Mutating a nanobody against a Vibrio S24 family peptidase

The target, an S24 family peptidase from Vibrio (possibly one domain of it): SAGGGFINEDGESIMVSSHFLPLLNSVRVETLIALRVHGDSMEPAISDEGIVFIDTADKKIIDGKVYVYKQADVLRVKRLEYSVNGLVIKSFNDRYSDERISKKDFDDFCVIGRVIYSINKL

The starting nanobody: EVQLVESGGGVVQPGGSLRLSCAASGSFFGILNGAWYRQAPGKQRELVALILDATITDSADSVKGRFTISRVNAKDTVYLQMNSLRPEDTALYYCYMLILLRRGIDRYWGQGTLVTVSS

Modelled complex:
Amino acid sequence: SAGGGFINEDGESIMVSSHFLPLLNSVRVETLIALRVHGDSMEPAISDEGIVFIDTADKKIIDGKVYVYKQADVLRVKRLEYSVNGLVIKSFNDRYSDERISKKDFDDFCVIGRVIYSINKL
Amino acid sequence: EVQLVESGGGVVQPGGSLRLSCAASGSFFGILNGAWYRQAPGKQRELVALILDATITDSADSVKGRFTISRVNAKDTVYLQMNSLRPEDTALYYCYMLILLRRGIDRYWGQGTLVTVSS
Repeated sequence: SAGGGFINEDGESIMVSSHFLPLLNSVRVETLIALRVHGDSMEPAISDEGIVFIDTADKKIIDGKVYVYKQADVLRVKRLEYSVNGLVIKSFNDRYSDERISKKDFDDFCVIGRVIYSINKL
Repeated sequence: EVQLVESGGGVVQPGGSLRLSCAASGSFFGILNGAWYRQAPGKQRELVALILDATITDSADSVKGRFTISRVNAKDTVYLQMNSLRPEDTALYYCYMLILLRRGIDRYWGQGTLVTVSS
């Protein structure tokens, strides 16, 4: 949706297969969202311009799992895990350093949900 | 302070068409998903169609091929194009959205728009 139309009038089709419905059948549709990823911090597991599916009913942080969260006015996709002083935010891409969020900064931090599936762009 | 405003319902003959609209207004960051539900007298509310983004949609088997959900992000509006309407499509139709707010997400429902299919 962020691309302003998936296919131009004369453009080529780049749609990934539409047979992903078994995933949707296992999750309540009211709480399911899909977001396009921008950037390479989660490569190679989640590609730039890939699509992630998020279960917004599942906000409990389990170490090492992938979440969408809102910090300030920005949504991000990262691995999260607890630390004694707060949370550690991790990328899959080794070029990106871990980030820490202390408990005092939690008011500006909100987990939206857990990424349960992705479709990568090649 | 977010409100959903539905429109487009009415009375139509079998085989006719209607287009429902649902516009979100207020202070918010974006619409994360949209859906239409319907409730006929004496029946439970049921999902009619879902849209996650412009290219990812699904619909109930009973309306597949006849109803198409869409959205226009610039207008914060979700639509339901209803074709080849049948008497069993008569119901109160509700818009649903999951909306991103400053402090998280929340669910919003419209008040409903009546669709009556009768000869």

The site centres on target V29 to A34, with target L21, F53 and T56 contributing and K70, D73, L75 and I112 meeting the binder's CDR1 and CDR3. Numbering runs sequentially along each chain. All structures and mutation effects here come from computational prediction, and none is measured. Each design is compared with the parent, meaning the best design so far.

The first mutation is T57→S, at a binder CDR2 position with no consistent target contact. The variant is predicted to bind about as well, so the parent stays. Serine only grazes target V16, which probably leaves little to gain or lose.

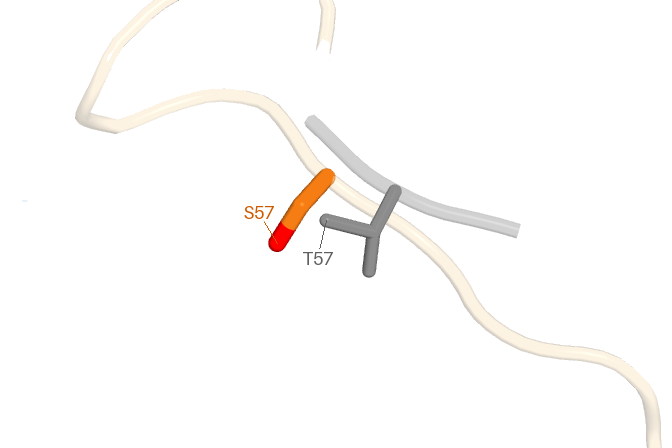
T57→S, with the old side chain gray and the new one orange; target residues, blue in these close-ups, are too distant to appear here. Only one of the repeated predictions is pictured each time, with dashes for its possible hydrogen bonds; the text goes by what most predictions agree on, which may be fewer bonds.

L50→F changes a CDR2 leucine that rests against target V29. Predicted binding is improved, and this becomes the parent. Phenylalanine keeps the V29 contact while the binder shifts position, and its larger ring may cover the valine more fully.

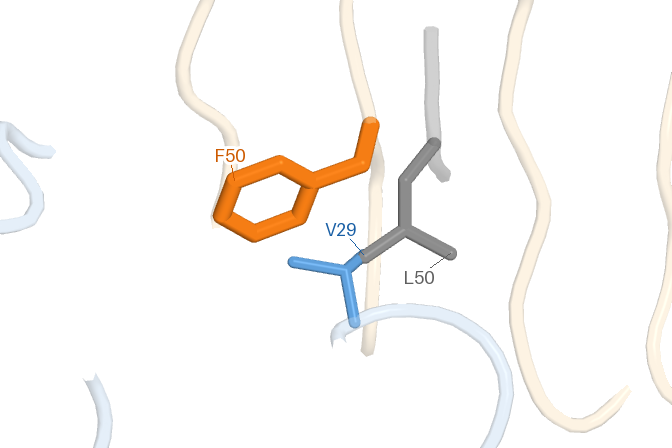
L50→F beside target V29.

Consider F50→S + L98→A + R107→S. Binder F50 lies on target V29, while in CDR3, L98 touches target T31 and T56, and R107 forms a salt bridge with target E30. The set greatly worsens predicted binding, and no reliable binding mode emerges. Removing two hydrophobic contacts and a charge pair is a plausible cause, though their shares cannot be separated.

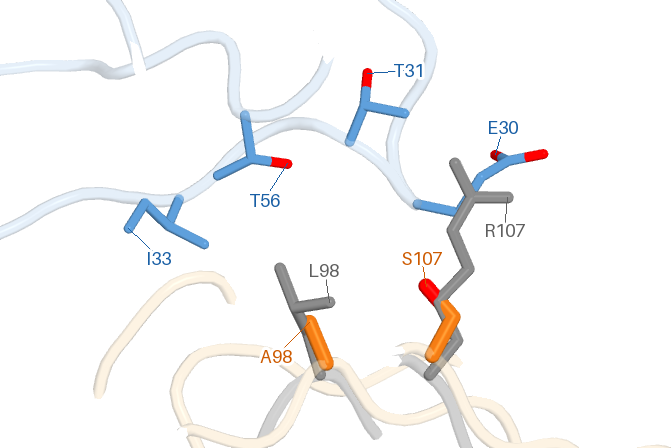
L98→A and R107→S with target E30, T31, I33 and T56.

L98→S changes only the leucine lying against target T31 and T56. This variant is predicted to bind far worse. Serine hydrogen-bonds to the backbone of target E30, but binder N33 loses its own bond there, and binder R107 trades its salt bridge for a hydrogen bond to target T56. The new polar contacts apparently cannot replace leucine's packing.

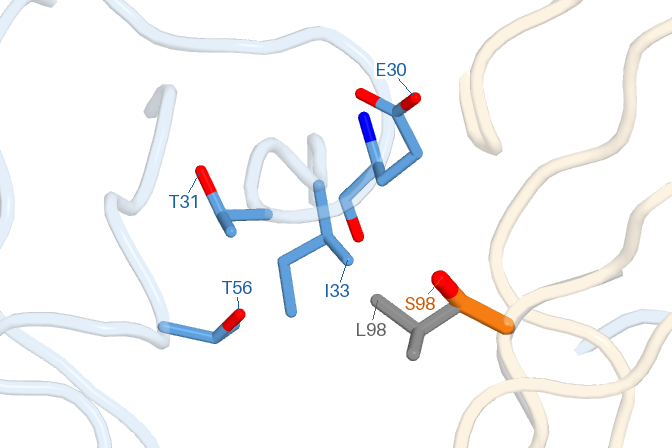
L98→S with target E30, T31, I33 and T56.

In G30→M + D58→T + L98→N, the CDR1 glycine brushes target F6, the CDR2 aspartate hydrogen-bonds to target S18, and the leucine meets target T31 and T56. Modelled binding is severely impaired, with no dependable placement of the binder. Given the serine result, a polar residue at binder position 98 may be enough to explain it.

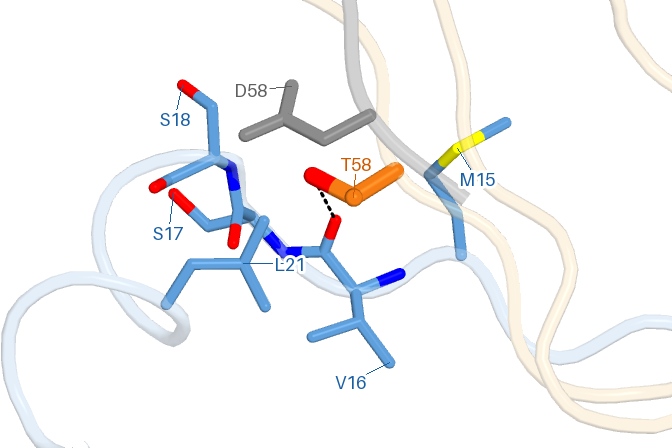
D58→T with target M15 to S18 and L21.

Take G30→N + D58→G + L98→R, which alters the same contacts with target F6, S18, T31 and T56. It greatly worsens predicted binding and leaves the complex unresolved. Arginine may be too long and charged for the leucine's place, but glycine also removes the side chain that bonded to target S18.

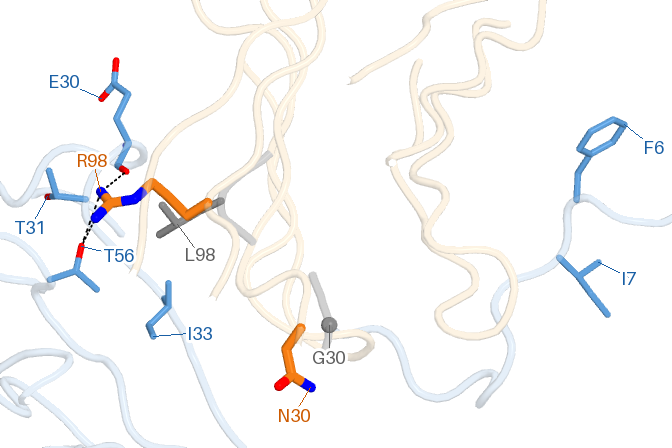
L98→R and G30→N with target F6, I7, E30, T31, I33 and T56.

L52→I changes a CDR2 leucine seated on target L32, A34 and F53. The variant is predicted to bind worse. Isoleucine gains target I33 but loses F53, the binder moves, and its R107 salt bridge breaks. Both side chains are hydrophobic, so shape seems to matter here.

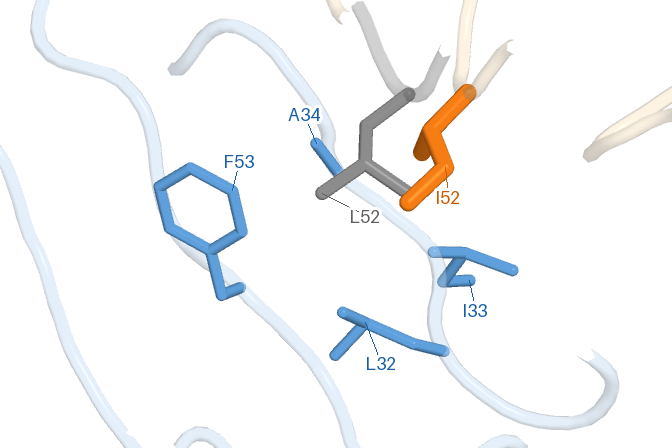
L52→I with target L32, I33, A34 and F53.

L100→Y replaces a CDR3 leucine that leans on target K70 and L75. Computed binding is heavily impaired. Tyrosine touches the same pair, but the binder shifts and its F29 leaves target K70, suggesting that the ring is too bulky for the original arrangement.

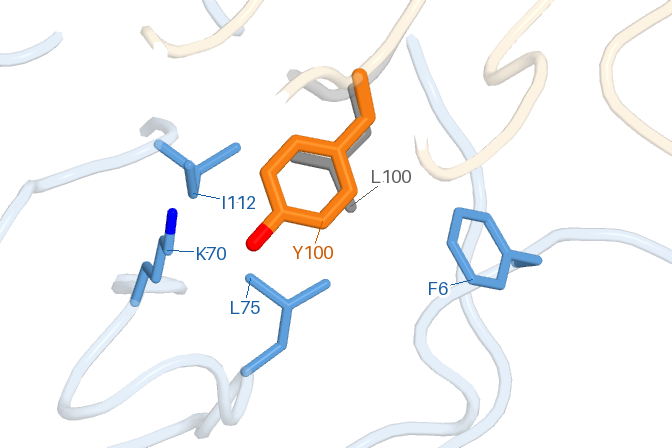
L100→Y with target F6, K70, L75 and I112.

Consider S59→P, at a CDR2 position with no lasting target contact. It tends to leave predicted binding alone and is not kept. Proline makes no lasting contact either. The salt bridge from binder R107 to target E30 disappears, which suggests that this pair is dispensable.

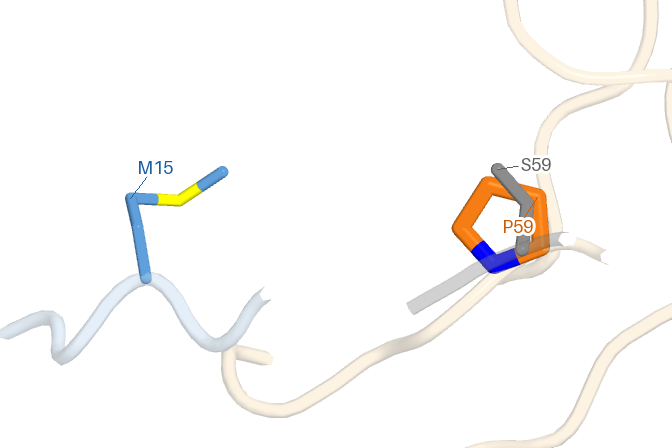
S59→P near target M15.

F29→R + L52→M + T55→L changes a CDR1 ring lying on target K70 and D73, the leucine on target L32, A34 and F53, and a CDR2 threonine grazing target I14. The variant is expected to bind worse. Arginine pairs with target D73 but sits near the like charge of K70. Methionine keeps the old contacts and adds target I33, and binder L55 makes a backbone hydrogen bond with target I14. Charge repulsion or methionine's flexibility might outweigh these gains.

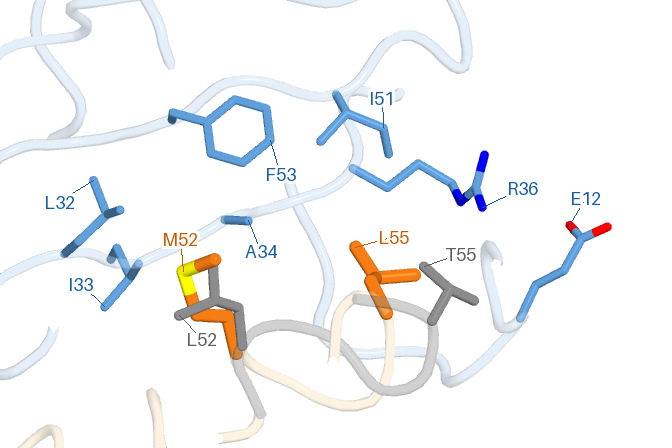
L52→M and T55→L with target L32, I33, A34, R36, I51 and F53.

L52→N puts an amide in place of the leucine on target L32, A34 and F53. Predicted binding is sharply impaired, and no trustworthy complex forms. Asparagine is close to leucine in size, so the likely trouble is its polarity against a hydrophobic patch.

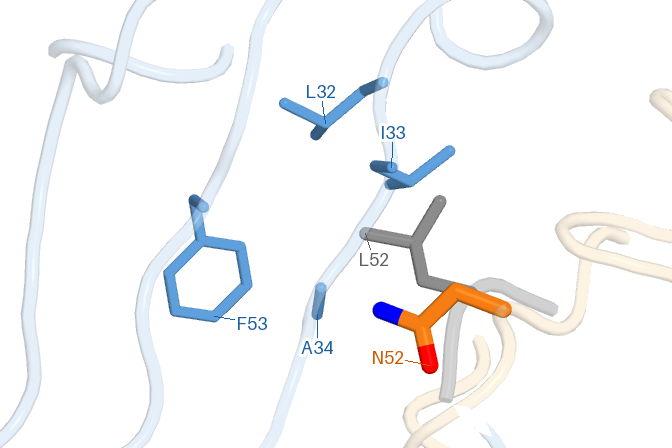
L52→N with target L32, I33, A34 and F53.

Now take T55→I + I56→P + S59→Q in CDR2, where T55 skims target I14, I56 rests on target F53, and S59 has no regular partner. The set worsens predicted binding. Isoleucine reaches target I14 and V16, proline's backbone hydrogen-bonds to target V16, and glutamine stays unengaged. These added contacts don't explain the drop, though replacing the side chain on target F53 might.

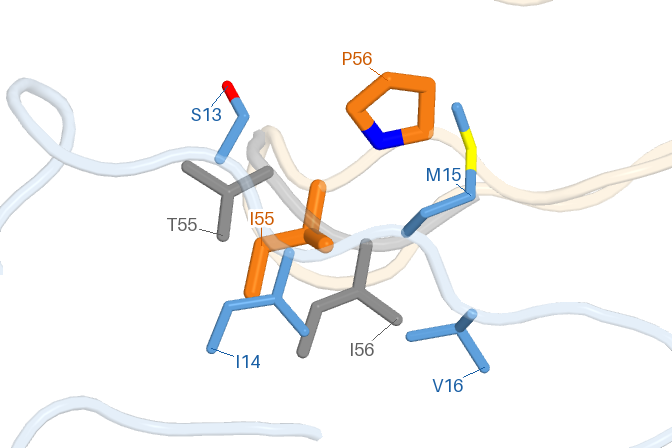
I56→P and T55→I with target S13 to V16, the old binder laid onto the new pose.

F29→L + T55→I + T57→S changes the ring on target K70 and D73 and two threonines in glancing contact with target I14 to V16. The variant is predicted to bind better, and all three mutations join F50 in the parent. The binder shifts, its L29 keeps target D73, and its I55 settles against target L35, R36 and I51. Backbone hydrogen bonds link binder I55 to target I14, and binder S57 to target I14 and V16. This broader CDR2 contact is a likely reason, but context seems to matter: T57→S alone changes little, and T55→I also appears in the preceding design.

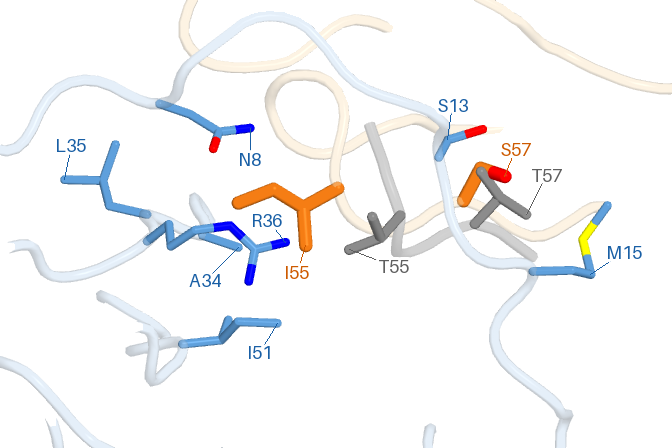
T55→I and T57→S with target S13, M15, A34, L35, R36 and I51.

In N33→D + L52→Q + L101→R, the CDR1 asparagine hydrogen-bonds to the backbone of target V29, E30 and L32. Binder L52 covers target L32 to A34 and F53, and CDR3's L101 just reaches target K70. Modelled binding is badly impaired. The binder moves to another surface, with aspartate at target V84 and R100, glutamine at target N85, and arginine unengaged. As with L52→N, a polar residue on the hydrophobic patch may undermine the original site.

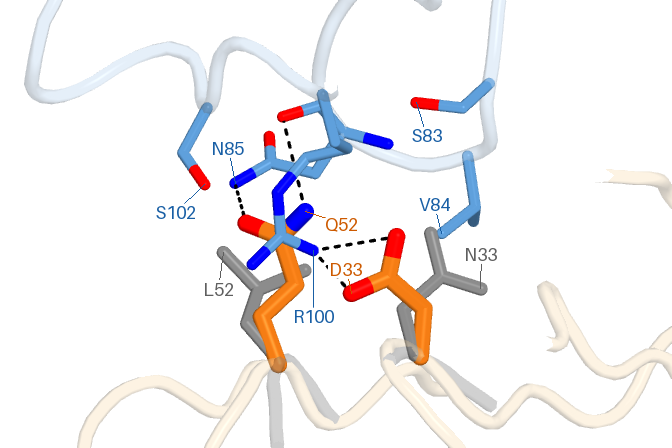
L52→Q and N33→D with target V84, N85 and R100, the old binder laid onto the new pose.

Consider L32→K + N33→M + I56→M. Binder L32 in CDR1 touches target I33, binder N33 makes those backbone hydrogen bonds, and binder I56 lies on target V16 and F53. The set improves predicted binding and becomes the parent. Lysine keeps target I33, binder M33 rests on target V29, and binder M56 spans target V16, S18, L21 and F53. Binder D58 bonds to target S18, while framework Y37 loses target E30. Wider hydrophobic coverage may more than repay the lost hydrogen bonds, though no single mutation can take the credit.

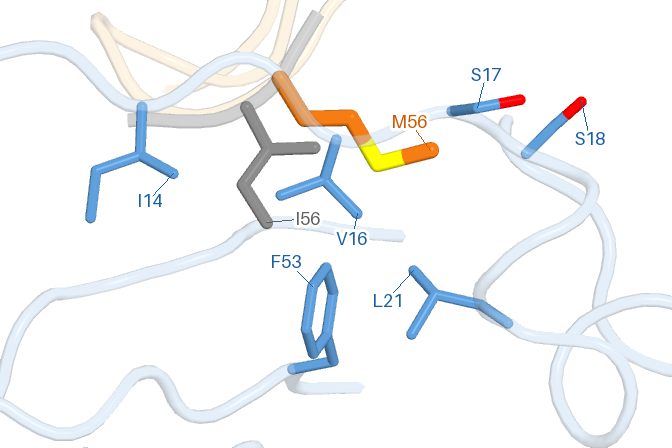
I56→M with target I14, V16, S17, S18, L21 and F53.

S57→W enlarges a CDR2 serine that lightly touches target M15 and V16. The variant is predicted to bind about as well, so serine stays. Tryptophan engages target G3, G4, G5, I7 and S13, but the binder shifts, its M56 leaves target S18 and L21, and its D58 loses the S18 bond. Gains and losses seem to cancel.

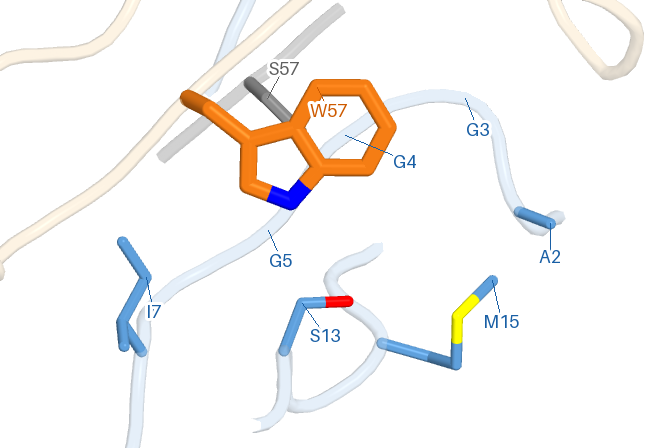
S57→W with target A2 to G5, I7, S13 and M15.

D53→G + S57→T + L98→Y changes a CDR2 aspartate grazing target A34, the serine near target M15 and V16, and the leucine now on target T31 and I33. Predicted binding is greatly impaired. Glycine has no steady partner, threonine meets target M15, and tyrosine keeps leucine's contacts while adding a hydrogen bond to target T56. Binder R107 loses its salt bridge, but that was tolerated earlier, so the contacts explain little. Crowding by tyrosine or a looser CDR2 could be responsible.

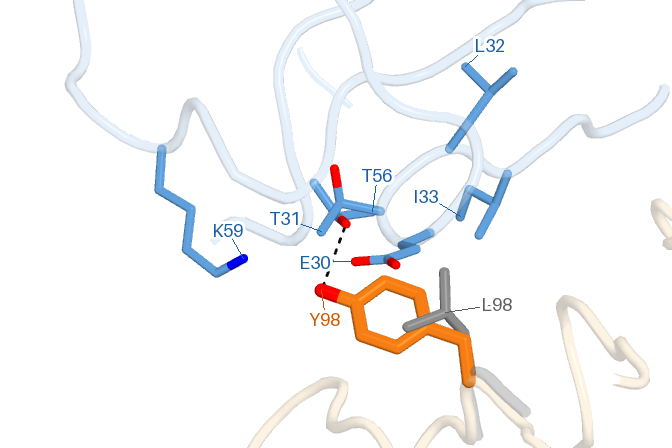
L98→Y with target E30 to I33, T56 and K59.

The best design carries F29→L + L32→K + N33→M + L50→F + T55→I + I56→M + T57→S and is predicted to bind far better than the start, with a confidently modelled interface.

Its sequence: EVQLVESGGGVVQPGGSLRLSCAASGSFLGIKMGAWYRQAPGKQRELVAFILDAIMSDSADSVKGRFTISRVNAKDTVYLQMNSLRPEDTALYYCYMLILLRRGIDRYWGQGTLVTVSS

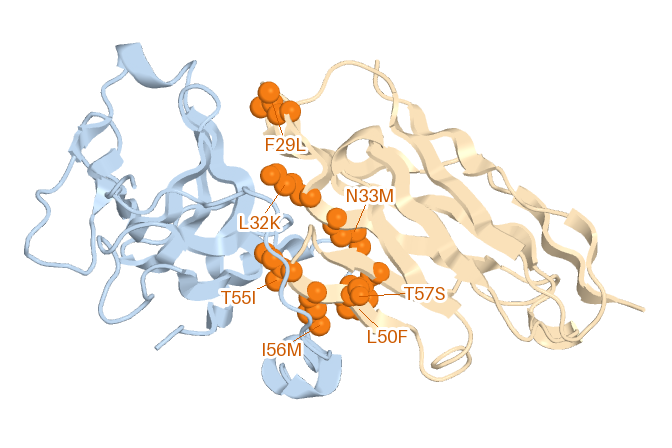
The final complex, with the target pale blue, the binder pale orange, and side chains that differ from the start as orange spheres.

The predictions favor a broad hydrophobic face built largely from CDR2. That means phenylalanine at binder position 50, joined by M33 and framework L47, on target V29, and leucine at 52 on target L32, I33, A34 and F53. Isoleucine at binder 55 extends the face to target L35 and I51, and methionine at 56 reaches from target F53 to S18 and L21, although these two and M33 are supported only in combinations.

In CDR3, the predictions favor leucine at 98 against target T31 and I33 and at 100 against target L75, with binder I105 covering target I33, T56 and I112. Polar contacts complete the interface: binder D58 with target S18, binder Y96 and R107 with target E30, and binder R102 with target D73. The things to avoid are polar or beta-branched replacements at binder 52, small or polar ones at 98, and tyrosine at 100 and possibly 98. An added hydrogen bond or salt bridge is not expected to make up for disturbing those leucines.